# Side-chain chemistry at a nanobody interface with a ThiamineS protein

A hydrophobic surface bordered by charges poses a double problem: a binder must cover the nonpolar atoms while leaving nearby ionic groups either solvated or paired. The ThiamineS protein from Verrucomicrobiota presents such a site, largely on its strands and adjoining loops. Binding has not been measured; all structures and effects described here come from a structure prediction model.

Target sequence: MQVKLLAFAQARDQLGWPERMVDCEPGETPRAILARVLPGARLETWRVAVDEEYHSWDGPIGNAREIALIPPVSGG

Starting nanobody: EVKLVESGGGLVQPGGSLRLSCAASGFTFSNYYMGWYRQTPGKQRDLVADISTGGKPYYGDSVKGRFTISRDNTKNTVYLQMNSLKPEDTAVYYCARIDIDGPPFKRYWGQGTQVTVSS

The two are predicted to dock like this:
């Protein structure tokens, strides 16, 4: 299924784009998805939201429409 | 209360230009990312452009080089200058305040302004 992956702030610099459609399976986790689109990303301080609700990095996304990658934000 | 009011939409010929404005009130405008999204019937709202608190813009690939987002923190207003318009730019354009670090992550939307590009 196609899911919109949103990047904000410093995540855009690491990914090189502000949003992109990504093929995902309902059983995948945000951690697994990001591992294939940005291998080696350090996620310790990032948060993830699925359909505008904060989500576990290790919980399945289900029938998500959007996944937002939210690094710590300082000064914009 | 967060209030976002879009204006400047309308009917324009291909190759033409429009400038959209979004007047914001009810919050400290300079503390928030602001953005423009667009939506056609039956589809999700797509990012057109956004702009950081410090004025750094980002653009969707389909509008790069044609559209310019800007903000005036003294007027609490975000703008979208749209040049070289194409029929595929036809959509309802929404202004957004983007709470990328708030609990929860959330976007706040205006009512939208219709842009129609047709000969």
């Amino acid at each position: 299924m196609q899911v919109k992956l949103l990047a904000f702030a410093q995540a855009r610099d690491q990914l090189g784009w502000p949003e992109r459609m990504v093929d995902c399976e309902p059983g995948e986790t945000p951690r697994a998805i990001l591992a294939r689109v940005l291998p080696g990303a350090r996620l310790e301080t990032w948060r993830v939201a699925v359909d505008e609700e904060y989500h576990s990095w290790d919980g399945p996304i289900g029938n998500a429409r959007e996944i937002a990658l939210i690094p710590p934000v300082s000064g914009g | 209360e967060v209030k976002l009011v879009e204006s400047g939409g309308g009917l324009v010929q291909p190759g033409g230009s429009l400038r959209l404005s979004c007047a914001a009130s009810g919050f400290t405008f300079s503390n928030y990312y602001m953005g423009w999204y667009r939506q056609t019937p039956g589809k999700q709202r797509d990012l057109v452009a956004d702009i950081s608190t410090g004025g750094k813009p980002y653009y969707g690939d389909s509008v790069k080089g044609r559209f310019t987002i800007s903000r005036d923190n003294t007027k609490n207003t975000v703008y979208l200058q749209m040049n070289s318009l194409k029929p595929e730019d036809t959509a309802v354009y929404y202004c957004a305040r983007i709470d990328i670090d708030g609990p929860p992550f959330k976007r706040y939307w205006g009512q939208g302004t219709q842009v129609t590009v047709s000969s």

Numbering is sequential along each chain, not by antibody convention. Residues belong to the nanobody unless marked as the target's. Each mutant is made from, and compared with, the best design so far, called the working design.

Initially, F105 in CDR3 rests on target F8, A49, E52, Y54, A68 and I70, while R107 forms salt bridges with target E52 and E66. In CDR2, D50 and Y58 meet target R12. Framework residues 45 to 47 lie against target K4, P18 and E19.

## CDR3 and the surface around target R47 and Y54

P103->Y replaces a proline that only grazes target Y54. If tested, this mutant should come out about level with the working design. Its placement on the target is uncertain, so contacts offer no explanation, and it is not retained.

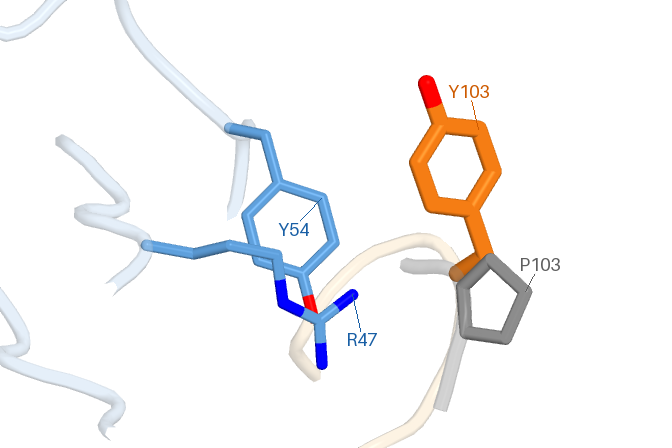
P103->Y beside target R47 and Y54, with the old side chain gray, the new one orange and target residues blue. Each close-up shows one of several predicted models, with close polar atoms joined by dashes; a bond that most other predictions lack is treated as absent in the text.

D101->E/P103->Y/P104->L changes two prolines that skim target Y54, and an aspartate that contacts target V73 and hydrogen-bonds through its backbone to target R47. Following these mutations, the nanobody is predicted to bind more tightly, and it becomes the working design. Y103 and L104 both lie against target Y54, E101 stays on target V73, and the G102 backbone switches its hydrogen bond from target Y54 to R47. Removing two prolines may let the loop settle differently, although no single mutation can be credited.

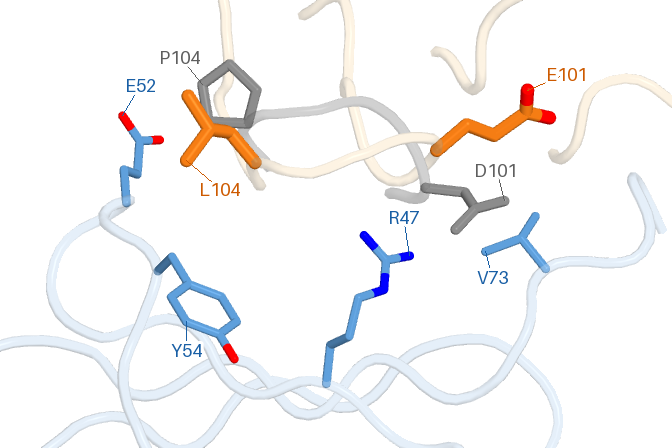
D101->E/P104->L with target R47, E52, Y54 and V73.

G54->K/L104->N/R107->H alters a glycine with no stable contact, the leucine on target Y54 and the arginine paired with target E52 and E66. Introducing these mutations sharply lowers predicted affinity, and no reliable complex emerges. Histidine, short and mostly neutral, probably cannot sustain the salt bridges.

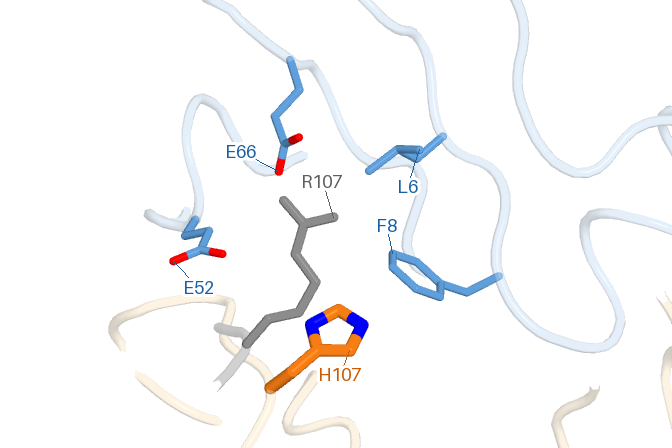
R107->H with target L6, F8, E52 and E66.

G102->Y adds a ring where the backbone hydrogen-bonds to target R47. Predicted affinity for the target worsens. Y102 hydrogen-bonds to target R47, both Y102 and Y103 lean on that arginine, and K56 gains a salt bridge to target D13. However, E101 leaves target V73, so accommodating the ring in this loop may cost more than it returns.

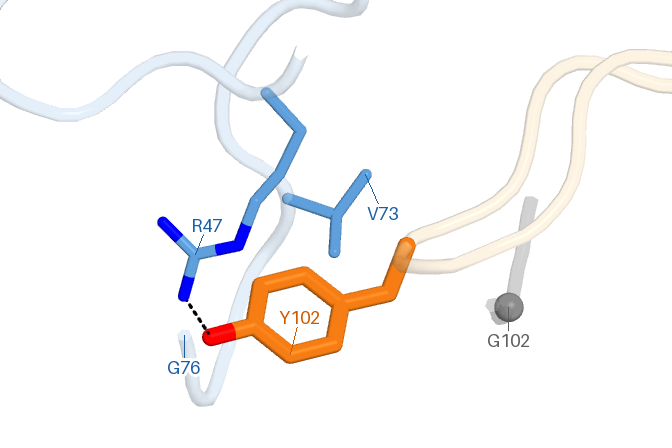
G102->Y with target R47, V73 and G76.

Y33->W/S52->T/E101->N changes two residues currently without stable contacts, and the glutamate on target V73. In a test, this mutant should come out ahead, and it becomes the working design. W33 reaches target F8, the N101 backbone hydrogen-bonds to target Y54, and I100 gains target I70, while T52 finds no partner. Fuller coverage of the hydrophobic surface is a plausible reason for the joint gain.

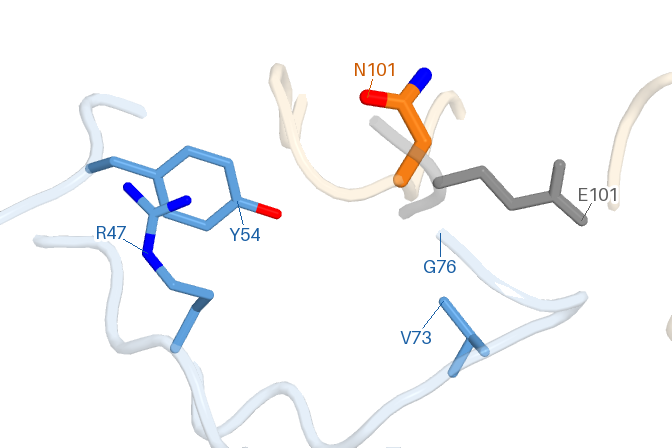
E101->N with target R47, Y54, V73 and G76.

## CDR3 across the target strands

N101->Q/G102->L/K106->Y affects the backbone partners of target Y54 and R47, plus a lysine paired with target E52. Following these mutations, the nanobody is expected to bind far less tightly. It cannot be placed with confidence; lost charge pairing and an altered loop shape are both possible causes.

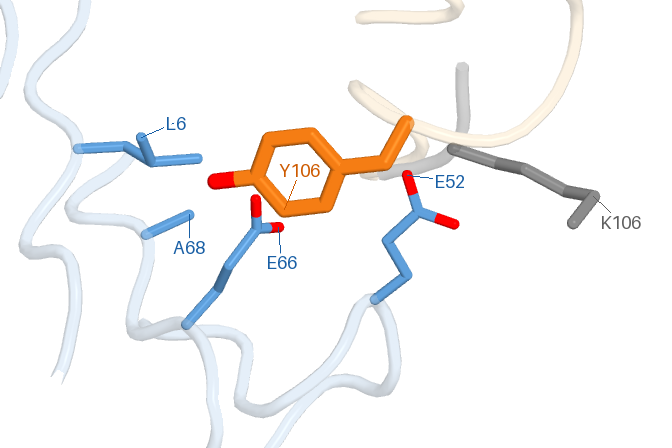
K106->Y, overlaid on the earlier pose, with target L6, E52, E66 and A68.

N101->H/F105->W/R107->K changes the backbone partner of target Y54, the phenylalanine in the hydrophobic patch and the arginine at target E52 and E66. Introducing them greatly lowers computed affinity and leaves the pose unresolved. Tryptophan may fit the patch poorly, and lysine keeps the charge without arginine's broad array of hydrogen-bond donors.

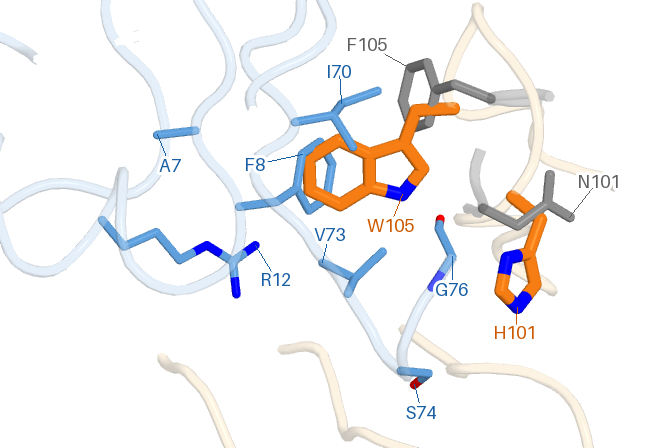
N101->H/F105->W, overlaid on the earlier pose, with target F8, I70 and V73.

G102->Y again replaces the glycine bonded to target R47, now in a design carrying W33, T52 and N101. Predicted affinity improves, and this mutant becomes the working design. Y102 keeps the backbone hydrogen bond while resting against target R47, and F105 gains target Y54. An aromatic ring suits arginine's flat, cationic group, but the earlier loss shows that the benefit depends on context. The neighbouring N101 may hold the loop in a more accommodating shape.

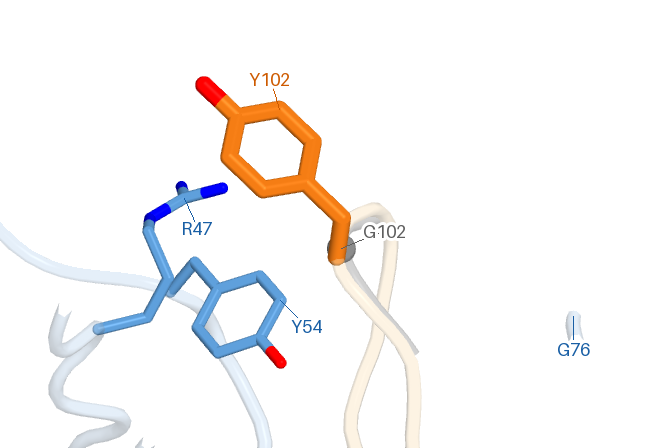
G102->Y with target R47, Y54 and G76.

Y58->D/Y102->Q/F105->W replaces the rings lying on target R12 and P18, on target R47 and in the hydrophobic patch. If tested, the mutant should fall far behind. D58 adds a salt bridge to target R12, but Q102 retains only the backbone bond, and W105 loses target A49 and Y54. The new ion pair apparently cannot offset poorer packing.

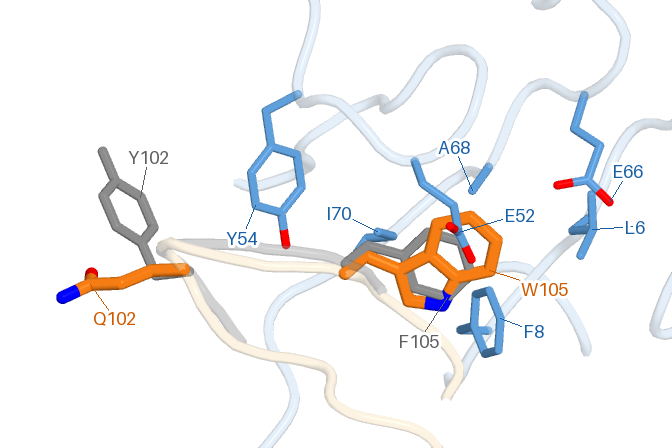
Y102->Q/F105->W with target L6, F8, Y54, A68 and I70.

## The charged margins

R107->T replaces the arginine that pairs with target E52 and E66 and also hydrogen-bonds to the former through its backbone. Following this mutation, the nanobody is predicted to bind much less tightly, with no dependable pose. This single change isolates position 107: a short, neutral side chain presumably cannot engage the two carboxylates.

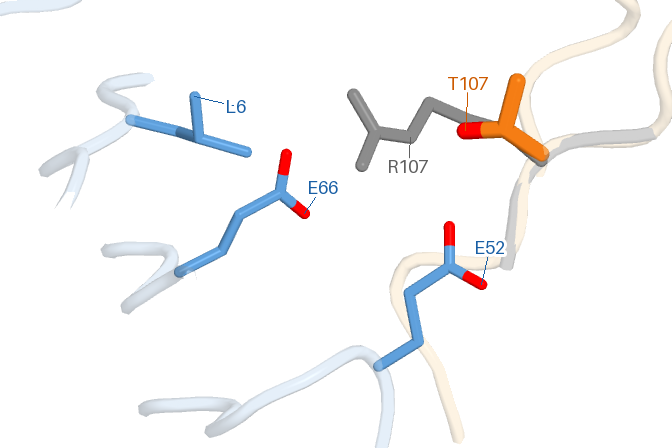
R107->T, overlaid on the earlier pose, with target L6, E52 and E66.

D50->E/Y58->I/R107->K alters both partners of target R12 and the arginine at the acidic pair. Introducing these mutations markedly lowers modelled affinity, and the binding geometry is uncertain. Every charge is conserved, which suggests that reach and shape also matter.

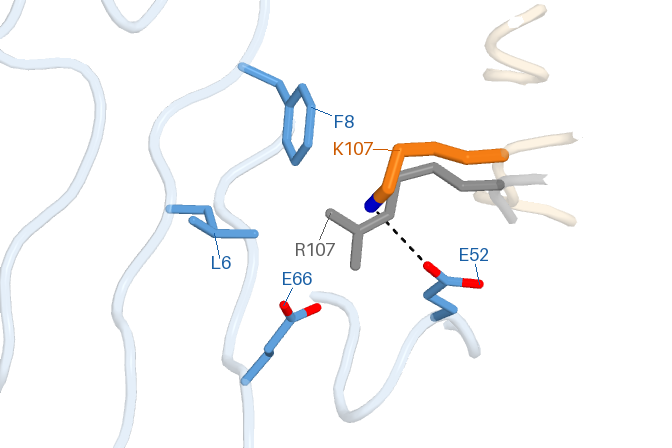
R107->K with target L6, F8, E52 and E66.

## The CDR3 tip and the surface around target F8

W33->Y/Y102->G/L104->P restores three starting residues, removing side chains that rest on target F8 and R47 and a leucine now only brushing target Y54. Predicted affinity worsens greatly. Y33 has no stable contact, and G102 replaces N101 as backbone partner of target Y54. Although I98 gains target F8 and N101 bonds to target R47, I100 loses target I70 and F105 loses target L6. The loop appears to sit less snugly.

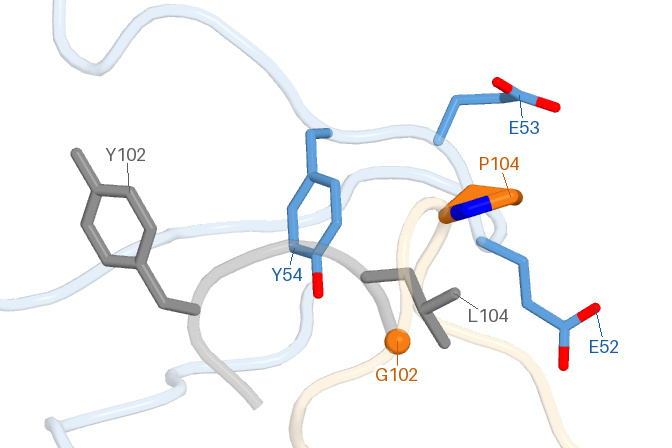
Y102->G/L104->P with target E52, E53 and Y54, the old binder overlaid on the new pose.

N101->Y/Y103->W/F105->L changes the backbone partner of target Y54, a tyrosine now just grazing that residue, and the central phenylalanine. If tested, this mutant should trail the working design by a wide margin. No convincing complex is obtained. Leucine may underfill the patch, although the two enlarged residues could also contribute.

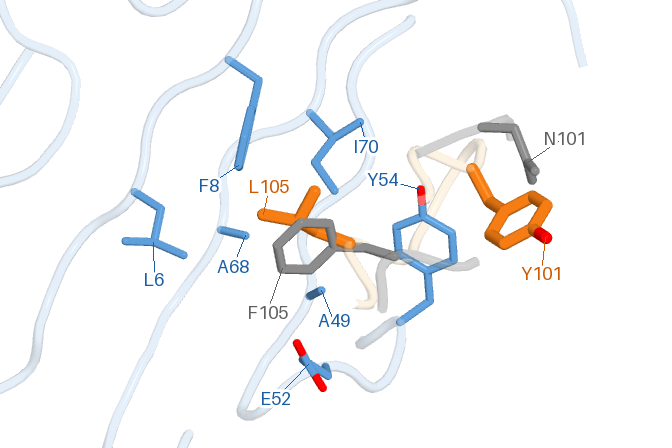
N101->Y/F105->L, overlaid on the earlier pose, with target L6, F8, A49, Y54 and I70.

I100->L/Y102->P/L104->P replaces the isoleucine on target F8, I70 and V73, the tyrosine on target R47 and the leucine near target Y54. Following these mutations, binding is expected to be far weaker. L100 keeps only target F8, P102 has no lasting contact, and F105 leaves target Y54. New contacts, from I98 to target F8 and from the N101 side chain to target Y54 and P71, seem insufficient compensation for a reshaped loop.

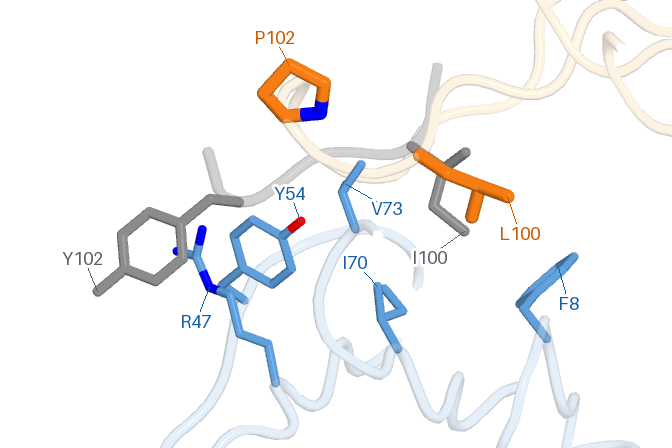
I100->L/Y102->P with target F8, R47, Y54, I70 and V73.

## CDR2 at target R12 and P18

Y58->R/N101->Y/Y103->F alters the tyrosine on target R12 and P18 and two neighbours of target Y54. Introducing them strongly lowers predicted affinity, with no well-defined pose. R58 may repel target R12, and a ring at 101 may crowd the loop.

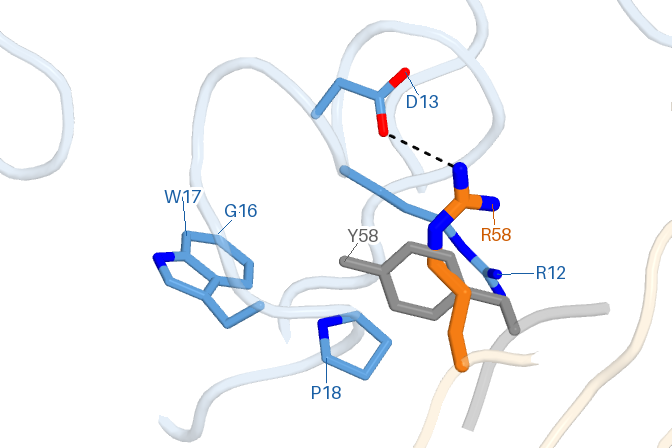
Y58->R with target R12, D13, W17 and P18.

Y58->E/L104->W/R107->Y changes the same CDR2 tyrosine, the leucine near target Y54 and the arginine at target E52 and E66. Computed affinity worsens severely, and the complex is poorly determined. Losing the positive charge at 107 could suffice, judging from the threonine mutant.

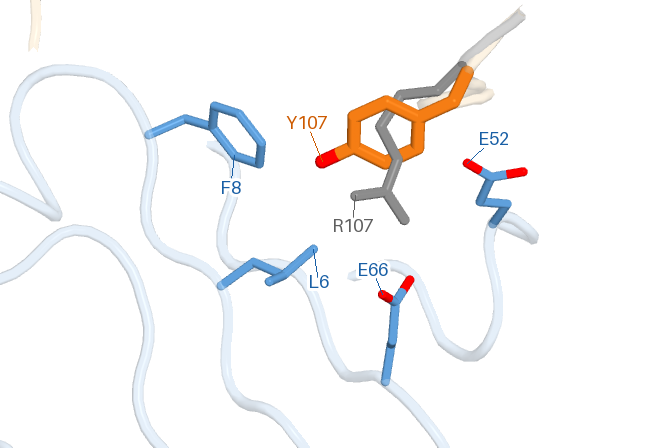
R107->Y, overlaid on the earlier pose, with target L6, F8, E52 and E66.

Y58->P/Y103->W/L104->Y removes the ring on target R12 and P18 and enlarges two residues that brush target Y54. If tested, it should come out behind. P58 only skims target R12, the larger rings gain nothing at target Y54, and F105 loses target L6. These losses probably outweigh a new salt bridge from D61 to target R12 and contacts from W33 to target V73 and G75.

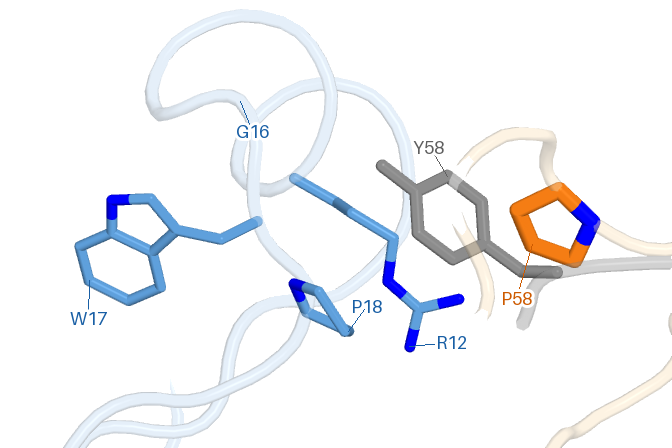
Y58->P with target R12, G16, W17 and P18.

## The CDR3 backbone beside target Y54

L104->P replaces a leucine in marginal contact with target Y54. Following this mutation, the nanobody is predicted to bind far less tightly, and it has no trustworthy pose. So slight a contact cannot readily explain the loss. Proline, although present in the starting loop, probably restricts the backbone in a way that this loop tolerates poorly.

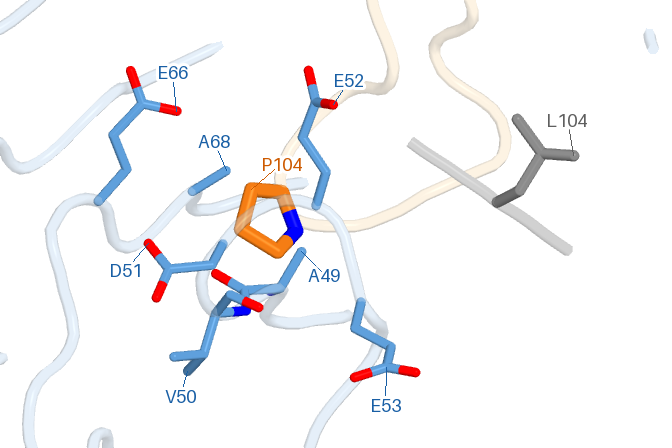
L104->P, overlaid on the earlier pose, with target A49, D51, E52 and E53.

T53->S/Y102->P/L104->G changes a threonine without stable contacts, the tyrosine on target R47 and the same leucine. Introducing these mutations greatly lowers expected affinity. P102 and G104 make backbone hydrogen bonds to target R47 and Y54, respectively, but the ring contact is gone, I100 leaves target I70 and F105 leaves target Y54. Backbone bonds alone appear unable to replace that packing.

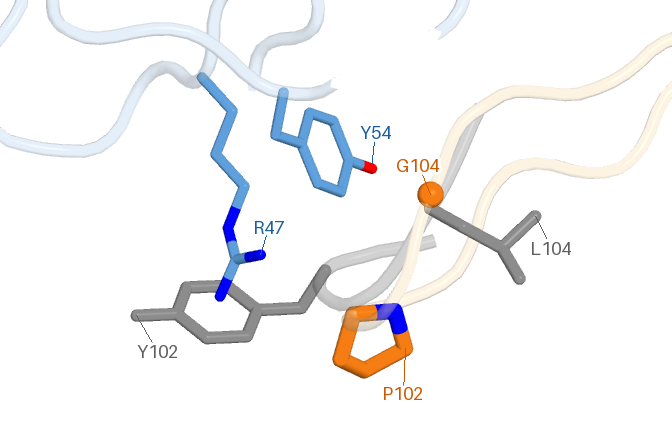
Y102->P/L104->G with target R47 and Y54.

## The interface as a whole

The best design carries Y33->W/S52->T/D101->N/G102->Y/P103->Y/P104->L. It is predicted to bind far better than the starting nanobody, and its interface is modelled with confidence.

Final sequence: EVKLVESGGGLVQPGGSLRLSCAASGFTFSNYWMGWYRQTPGKQRDLVADITTGGKPYYGDSVKGRFTISRDNTKNTVYLQMNSLKPEDTAVYYCARIDINYYLFKRYWGQGTQVTVSS

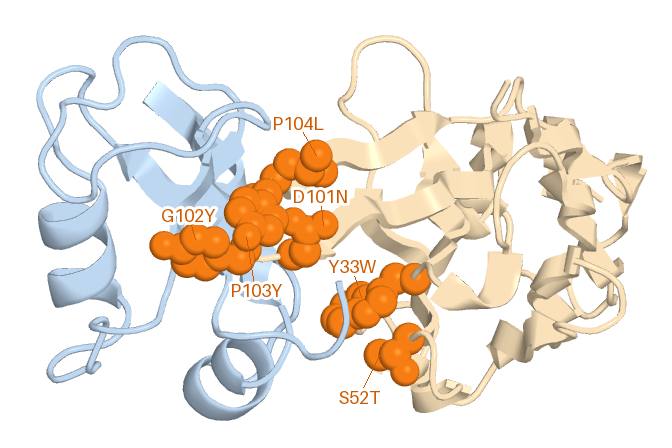
The final complex, with the target pale blue, the nanobody pale orange and side chains that differ from the start as orange spheres.

The predictions favor a closely fitted hydrophobic centre: phenylalanine at 105 over target L6, F8, A49, Y54, A68 and I70, isoleucine at 100 on target F8, I70 and V73, and tryptophan at 33 on target F8. Around it they favor complementary charges, most clearly arginine at 107 for target E52 and E66. D50 and Y58 attend target R12, while D46 and L47, never varied, hold target K4, P18 and E19.

At the CDR3 tip, they favor backbone hydrogen bonds to target Y54 and R47, with leucine at 104 and tyrosine at 102, the latter helping only once W33, T52 and N101 are present. They argue directly against proline at 104 and a short, neutral residue at 107. Resizing F105, replacing Y58, or placing proline at 102 or lysine at 107 also looks unfavorable, though that evidence comes only from combined mutations.